# An antibody Fv on a helix and tail of SsaE

The binder covered one face of a helix in SsaE, a type III secretion chaperone from Salmonella enterica I, together with the loop that runs from that helix to the end of the chain. All structures and binding effects described here were predicted by computation, and none was measured at the bench.

Target: MLLHSREEAKGIILQLRAARKQLEENNGKLQDPQQYQQNTLLLEAIEQAENIINIIYYRYHNSALVVSEQE

Starting Fv: VH: EVQLLESGGGLVQPGGSLRLSCAASGFTFSNALMSWVRQAPGKGLEWVSAIFGLDGGTYYADSVKGRFTISRDNSKNTLYLQMNSLRAEDTAVYYCAKDINGLPIFAFWGQGTLVTVSS VL: DIQMTQSPSSLSASVGDRVTITCRASQSIDDALNWYQQKPGKAPKLLIYAASSLQSGVPSRFSGSGSGTDFTLTISSLQPEDFATYYCQQYYTLTPTFGQGTKVEIK

Structure prediction before any mutation:
Amino acid sequence: MLLHSREEAKGIILQLRAARKQLEENNGKLQDPQQYQQNTLLLEAIEQAENIINIIYYRYHNSALVVSEQE
Amino acid sequence: EVQLLESGGGLVQPGGSLRLSCAASGFTFSNALMSWVRQAPGKGLEWVSAIFGLDGGTYYADSVKGRFTISRDNSKNTLYLQMNSLRAEDTAVYYCAKDINGLPIFAFWGQGTLVTVSS
Amino acid sequence: DIQMTQSPSSLSASVGDRVTITCRASQSIDDALNWYQQKPGKAPKLLIYAASSLQSGVPSRFSGSGSGTDFTLTISSLQPEDFATYYCQQYYTLTPTFGQGTKVEIK
């Protein structure tokens, strides 16, 4: 299970945060209302994925998965 | 726009019971880690209880275990705190709080509801 | 339980001063530390999470540092609206705990 490894779980969280950052930058360059709506749905999905990983890790390890912001 | 609104506070005698409610909106309530945090008059913050969204797991501070029960009704987007066997030291403003990242990082708070336990 | 100890309990400072508040954990909590600001009669406001990550909408004069057991909140240039009580809080375990608070008074 990916959540047995702290390093692998941190790697996934960092990938999700990078994806979120890219979508937020794309929304700041808004060119098309339908694309804005699609990106908003993707941002919500990324947020939920991060929440699920953090909750499962917390419960399995009895400690928080702390991933500091880079930048 | 996350909104949290507590209700159900009031004056109660020691040994009595009270149920607090927190109406929530602006997020997917069923997935959220929700917490109660209290503050006695003139004192600091004390985490009381939390309920996780994934499997509904509940956690309590030692000071309230066996007396308080946290629950939620996802169909009403409402968090509850059932408080039994109340003591004078339970007197506080009770805040409803929502996490970010599914962790006890309380980015969103209600206005609080006052519970006074006095003879 | 992980005990969080803040220092000082209170301080007075002038507008423009650099203010530091410290928080010590009774055991290592990695970077799992939040800072909150609370003004009288109001709910707390999250300033910093994960020891150093600034919450959206928080002025850049606020910064956090530290890891393990020793943490610091810094206000680089104190403003009149920064009069408040500040709390640290660990979330390393399933039983999060707060420091006792630091009251900042502006002269």

Numbering is sequential along each chain and follows no antibody scheme. Binder residues are marked heavy or light; all others belong to the target.

At the start, CDR-H2 and CDR-H3 lay along the helix from Asn51 to Arg59, while CDR-L3 met Tyr58 and the beginning of the tail. Salt bridges joined heavy Asp55 to Arg59 and light Asp30 to Arg6. Each trial was built on the incumbent, the best design so far, and compared with it.

## The heavy-chain loops on the helix

Trial 1, heavy Phe52Trp in CDR-H2, left predicted binding essentially unchanged. The phenylalanine had rested against Ile55, Tyr58 and Arg59. The larger indole kept only the first two partners and was not retained.

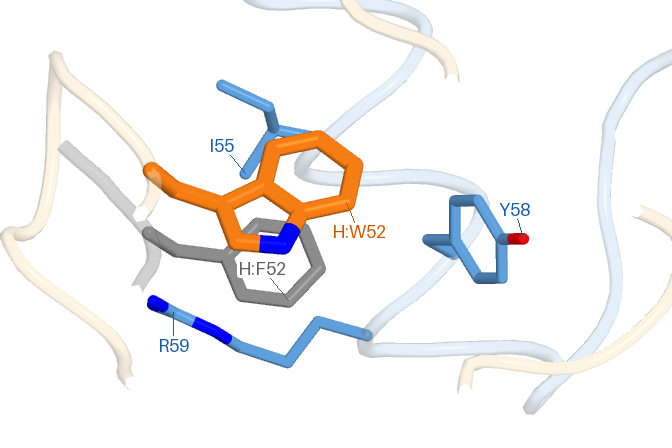
Heavy Phe52Trp beside Ile55, Tyr58 and Arg59, with the old side chain gray, the new one orange and target residues blue. In every panel, a dashed line is a polar contact in that particular model; the text goes by what most predictions agree on, which may be fewer bonds.

Trial 2 combined heavy Asp55Glu and Gly57Tyr in CDR-H2 with heavy Gly102Arg and Leu103Asn in CDR-H3, and came out far behind in the prediction. The original residues had supplied the Arg59 salt bridge, a main-chain hydrogen bond to Asn51, and packing against Asn54 and Tyr58. The variant could not be placed reliably, so the damaging change remained unidentified.

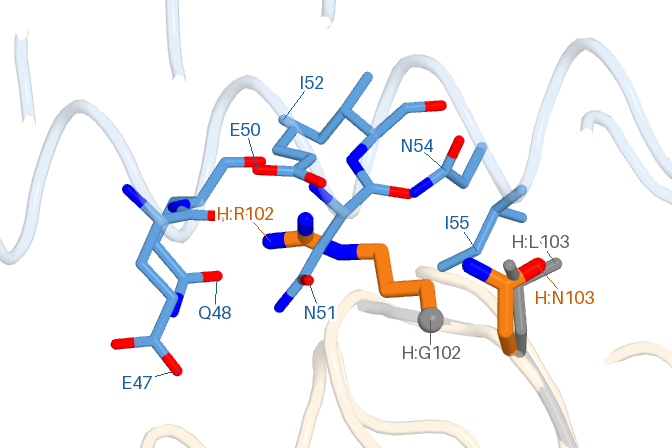
Heavy Gly102Arg and Leu103Asn, laid onto the earlier design's pose, near Asn51, Asn54 and Ile55.

With heavy Phe52Tyr, Gly57Ala and Gly102Gln, the Fv of trial 3 was predicted to bind far more weakly. Again, no dependable pose emerged. Trials 2 and 3 both replaced heavy Gly57, which only grazed Arg59, and heavy Gly102. Glycine permits tight spaces and unusual backbone angles, so either might have mattered structurally.

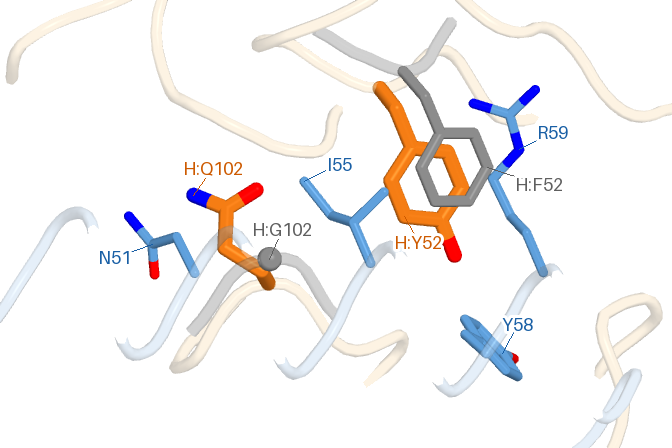
Heavy Phe52Tyr and Gly102Gln with Asn51, Ile55, Tyr58 and Arg59.

## Around target Tyr58

Trial 4 introduced heavy Pro104Phe in CDR-H3, light Asp31Met in CDR-L1 and light Leu94Gln in CDR-L3. Predicted binding improved, and this became the incumbent. The phenylalanine packed against Tyr58, which the proline had scarcely reached. The glutamine gave up the leucine's contact with Asn62 but hydrogen-bonded to the Tyr58 backbone, while the methionine only brushed Val66. The main chain of light Tyr91 also bonded to Tyr58, as that of light Thr93 let go. Better enclosure of Tyr58 is a plausible explanation, though no mutation was isolated.

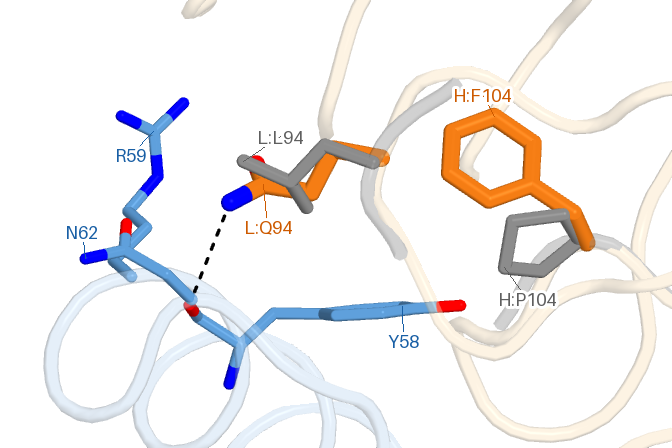
Light Leu94Gln and heavy Pro104Phe around Tyr58, Arg59 and Asn62.

In trial 5, heavy Tyr59Met, heavy Leu103Val and light Asp30Glu together reduced predicted binding. The shorter valine still reached Tyr58 but lost Asn54. The glutamate preserved the Arg6 salt bridge without the aspartate's packing on Val66, and the methionine, in CDR-H2, found no stable partner. Thinner packing probably contributed.

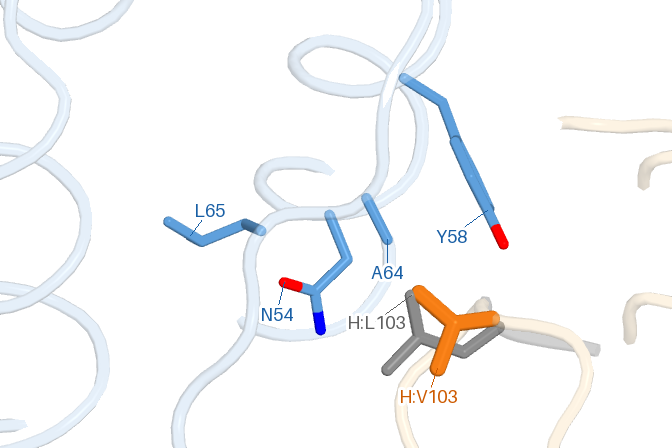
Heavy Leu103Val among Asn54, Tyr58, Ala64 and Leu65.

Heavy Phe104Trp, in trial 6, came out about level with the incumbent in the prediction. Either ring lay against Tyr58, but with tryptophan present, heavy Phe52 lost its own contact there. The extra bulk brought no evident benefit, and phenylalanine stayed.

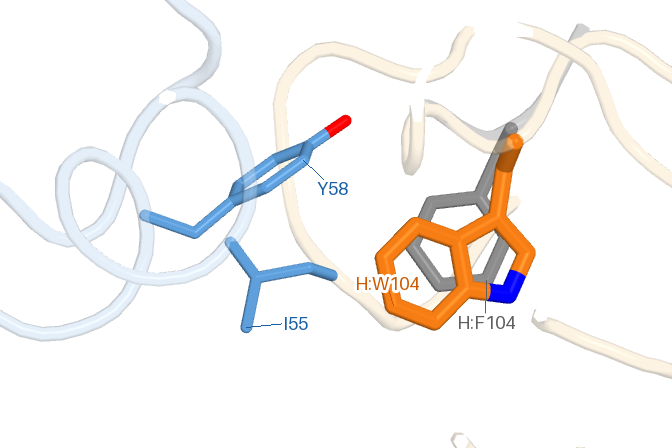
Heavy Phe104Trp next to Ile55 and Tyr58.

Trial 7 made light Gln94Gly, with no appreciable change in predicted binding. In place of the glutamine's side-chain contacts, the glycine backbone hydrogen-bonded to Tyr58 and to the main chain of Asn62. Heavy Leu103 meanwhile traded Tyr58 for Ala64. Gains and losses apparently balanced, and the glutamine was kept.

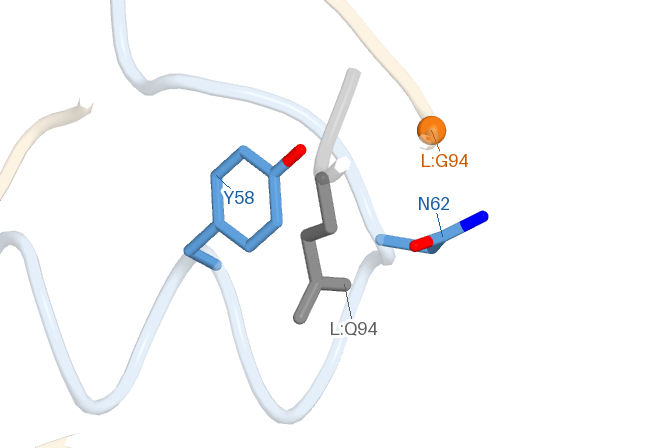
Light Gln94Gly near Tyr58 and Asn62, with the old binder laid onto the new pose.

Trial 8 took heavy Phe52Tyr alone, and it came out ahead in the prediction and was carried forward. The ring kept Ile55 but released Tyr58, and its new hydroxyl showed no hydrogen bond to the target. The gains appeared in CDR-H3, where the backbones of heavy Asn101 and Leu103 bonded to Asn51 and Tyr58, respectively. The benefit may therefore have been indirect, through the seating of the neighbouring loop.

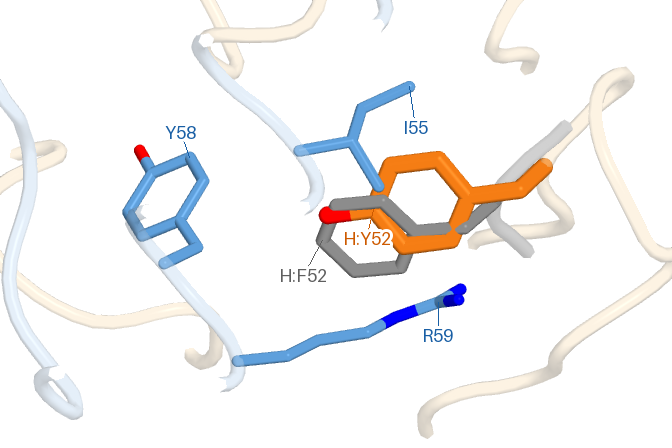
Heavy Phe52Tyr beside Ile55, Tyr58 and Arg59.

## The tail and its junction with the helix

Light Ser53Asp in CDR-L2, trial 9, gave an Fv predicted to bind more tightly, which became the incumbent. The serine had only skimmed Glu69. The aspartate nestled against Ser68 and Glu69, hydrogen-bonding to Ser68 and to the Glu69 backbone. An acid looks unpromising beside a glutamate, but carboxylates accept hydrogen bonds well from hydroxyls and backbone amides. That seemingly outweighed the loss of the CDR-H3 bonds gained in trial 8.

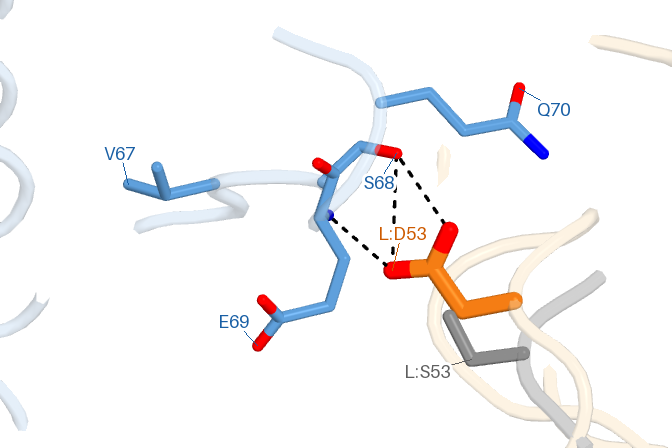
Light Ser53Asp alongside Val67, Ser68, Glu69 and Gln70.

Trial 10 joined heavy Tyr52Leu, Gly102Thr and Phe104Tyr to light Tyr92Asp in CDR-L3, and predicted binding was reduced. The threonine lost the glycine's backbone bond to Asn51 and made only glancing contacts. The other replacements kept their partners, and light Asp92 even added a bond to the Ala64 backbone. The β-branched threonine is one suspect, though the removal of aromatic rings could also have mattered.

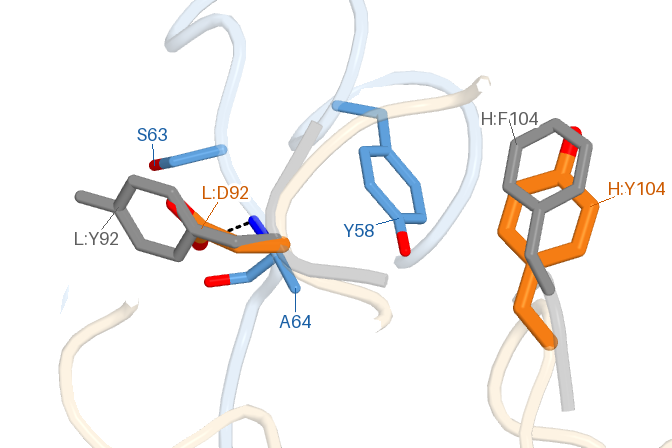
Light Tyr92Asp and heavy Phe104Tyr with Tyr58, Ser63 and Ala64.

After light Thr93Ile in trial 11, predicted binding was about the same, and the incumbent stood. Both side chains at this CDR-L3 position sat at the fringe of Tyr58 and Asn62, which probably explains why swapping polar for nonpolar mattered so little.

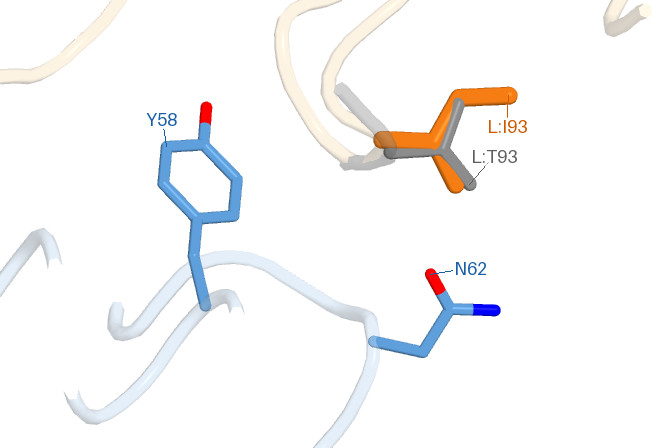
Light Thr93Ile near Tyr58 and Asn62.

Trial 12 paired two reversions, heavy Phe104Pro and light Asp53Ser, with light Tyr91Asp and Gln94Pro. It fell far behind in the prediction. The replaced residues had flanked Tyr58 and held the tail at Ala64, Ser68 and Glu69. Weakening both regions at once may have been too much, but there was no trustworthy pose to confirm it.

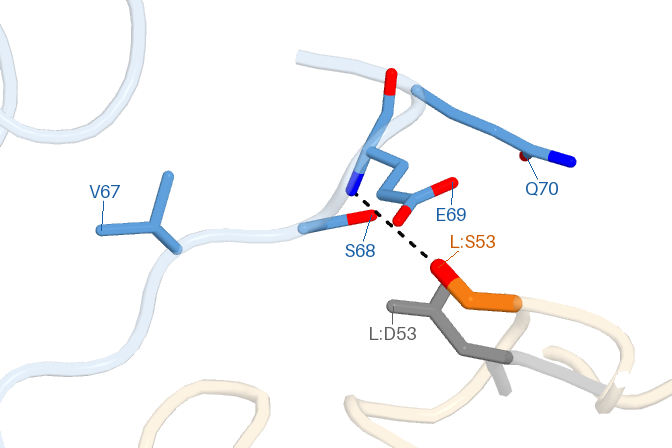
Light Asp53Ser beside the target stretch from Val67 to Gln70.

The light Gln94Asn variant of trial 13 was predicted to bind more weakly. The shorter amide still lay against Tyr58, but heavy Phe104 no longer did, suggesting a disturbance shared between the chains. Length alone cannot be the reason, since glycine had been tolerated here.

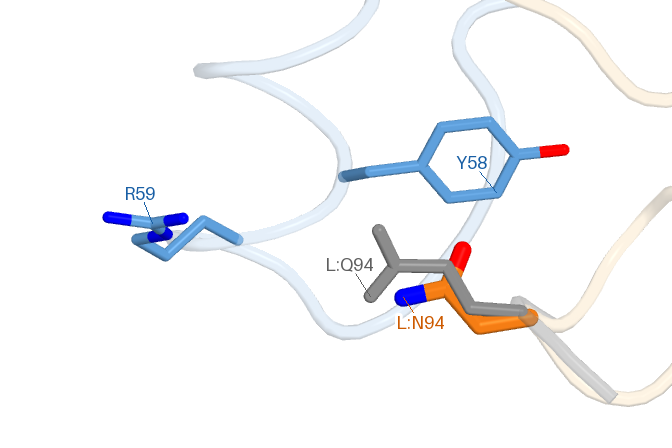
Light Gln94Asn next to Tyr58 and Arg59.

## Along Asn51 and Ile55

Trial 14 brought together heavy Leu54Tyr, heavy Gly102Gln, light Met31Ile and light Thr93Ile. Predicted binding improved, and all four entered the incumbent. The glutamine exchanged the glycine's backbone bond for packing along Asn51 and Ile55, while the new CDR-H2 tyrosine kept Ile55 and lost Ile52. Light Ile31 settled against Val66 and Ser68, where methionine had hardly engaged, and light Ile93 stayed peripheral. Added packing on both helix and tail may account for the gain, although credit cannot be divided.

This design also contained two of the three mutations from trial 3. Suspicion for that result thus fell on heavy Gly57Ala, with the caveat that the surrounding sequence had changed.

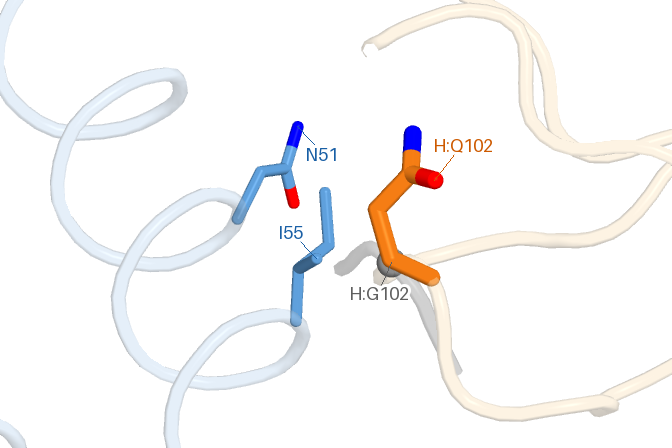
Heavy Gly102Gln with Asn51 and Ile55.

In trial 15, heavy Gln102Asn and Leu103Asn with light Asp53Ser and Gln94Gly greatly reduced predicted binding. No reliable complex was obtained. The mutations removed the leucine that covered Asn54 and Tyr58 and the carboxylate that held the tail. Each of those two changes had appeared in an earlier large loss, but neither was made alone.

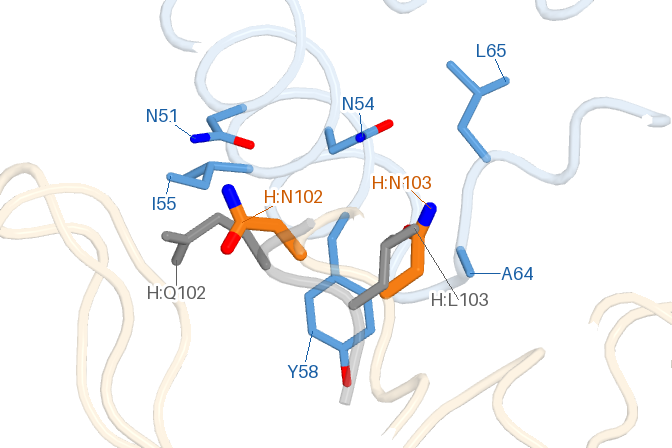
Heavy Gln102Asn and Leu103Asn near Asn51, Asn54, Ile55 and Tyr58.

## The whole interface

The best design was that of trial 14, which came out far ahead of the start in the prediction, with moderate confidence in its modelled interface. Relative to the start, it carried heavy Phe52Tyr, Leu54Tyr, Gly102Gln and Pro104Phe, and light Asp31Ile, Ser53Asp, Thr93Ile and Leu94Gln.

Final Fv: VH: EVQLLESGGGLVQPGGSLRLSCAASGFTFSNALMSWVRQAPGKGLEWVSAIYGYDGGTYYADSVKGRFTISRDNSKNTLYLQMNSLRAEDTAVYYCAKDINQLFIFAFWGQGTLVTVSS VL: DIQMTQSPSSLSASVGDRVTITCRASQSIDIALNWYQQKPGKAPKLLIYAASDLQSGVPSRFSGSGSGTDFTLTISSLQPEDFATYYCQQYYIQTPTFGQGTKVEIK

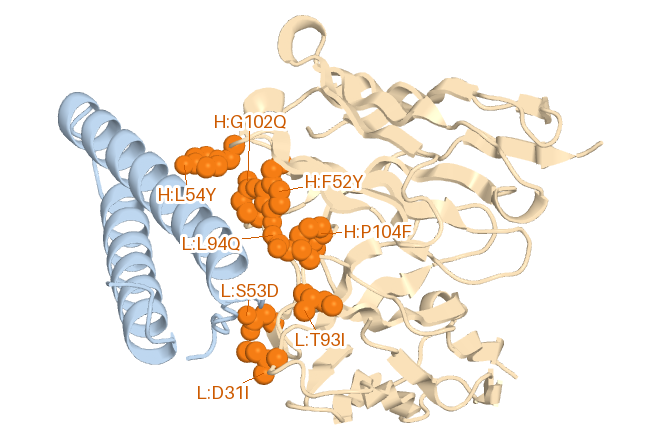
The final complex, with the target pale blue, the binder pale orange and side chains that differ from the start as orange spheres.

The predictions favor a binder that surrounds Tyr58 and covers Ile55. Around Tyr58, that meant leucine at heavy 103, phenylalanine or tryptophan at heavy 104, and glutamine or glycine at light 94. Over Ile55, tyrosine at heavy 52 helped on its own, whereas heavy Tyr54 and Gln102 were supported only as part of a group.

Along the tail, the predictions favor aspartate at light 53 as a hydrogen-bond acceptor and, less certainly, isoleucine at light 31. The salt bridges from heavy Asp55 and light Asp30 persisted, as did the backbone pairing of light Tyr92 with Ala64, though none was probed separately.

Tryptophan added nothing at heavy 52 or 104, and the predictions argue against asparagine at light 94. On the weaker evidence of combined mutations, they also discourage replacing heavy Gly57, putting threonine at heavy 102, or making heavy 103 smaller or polar.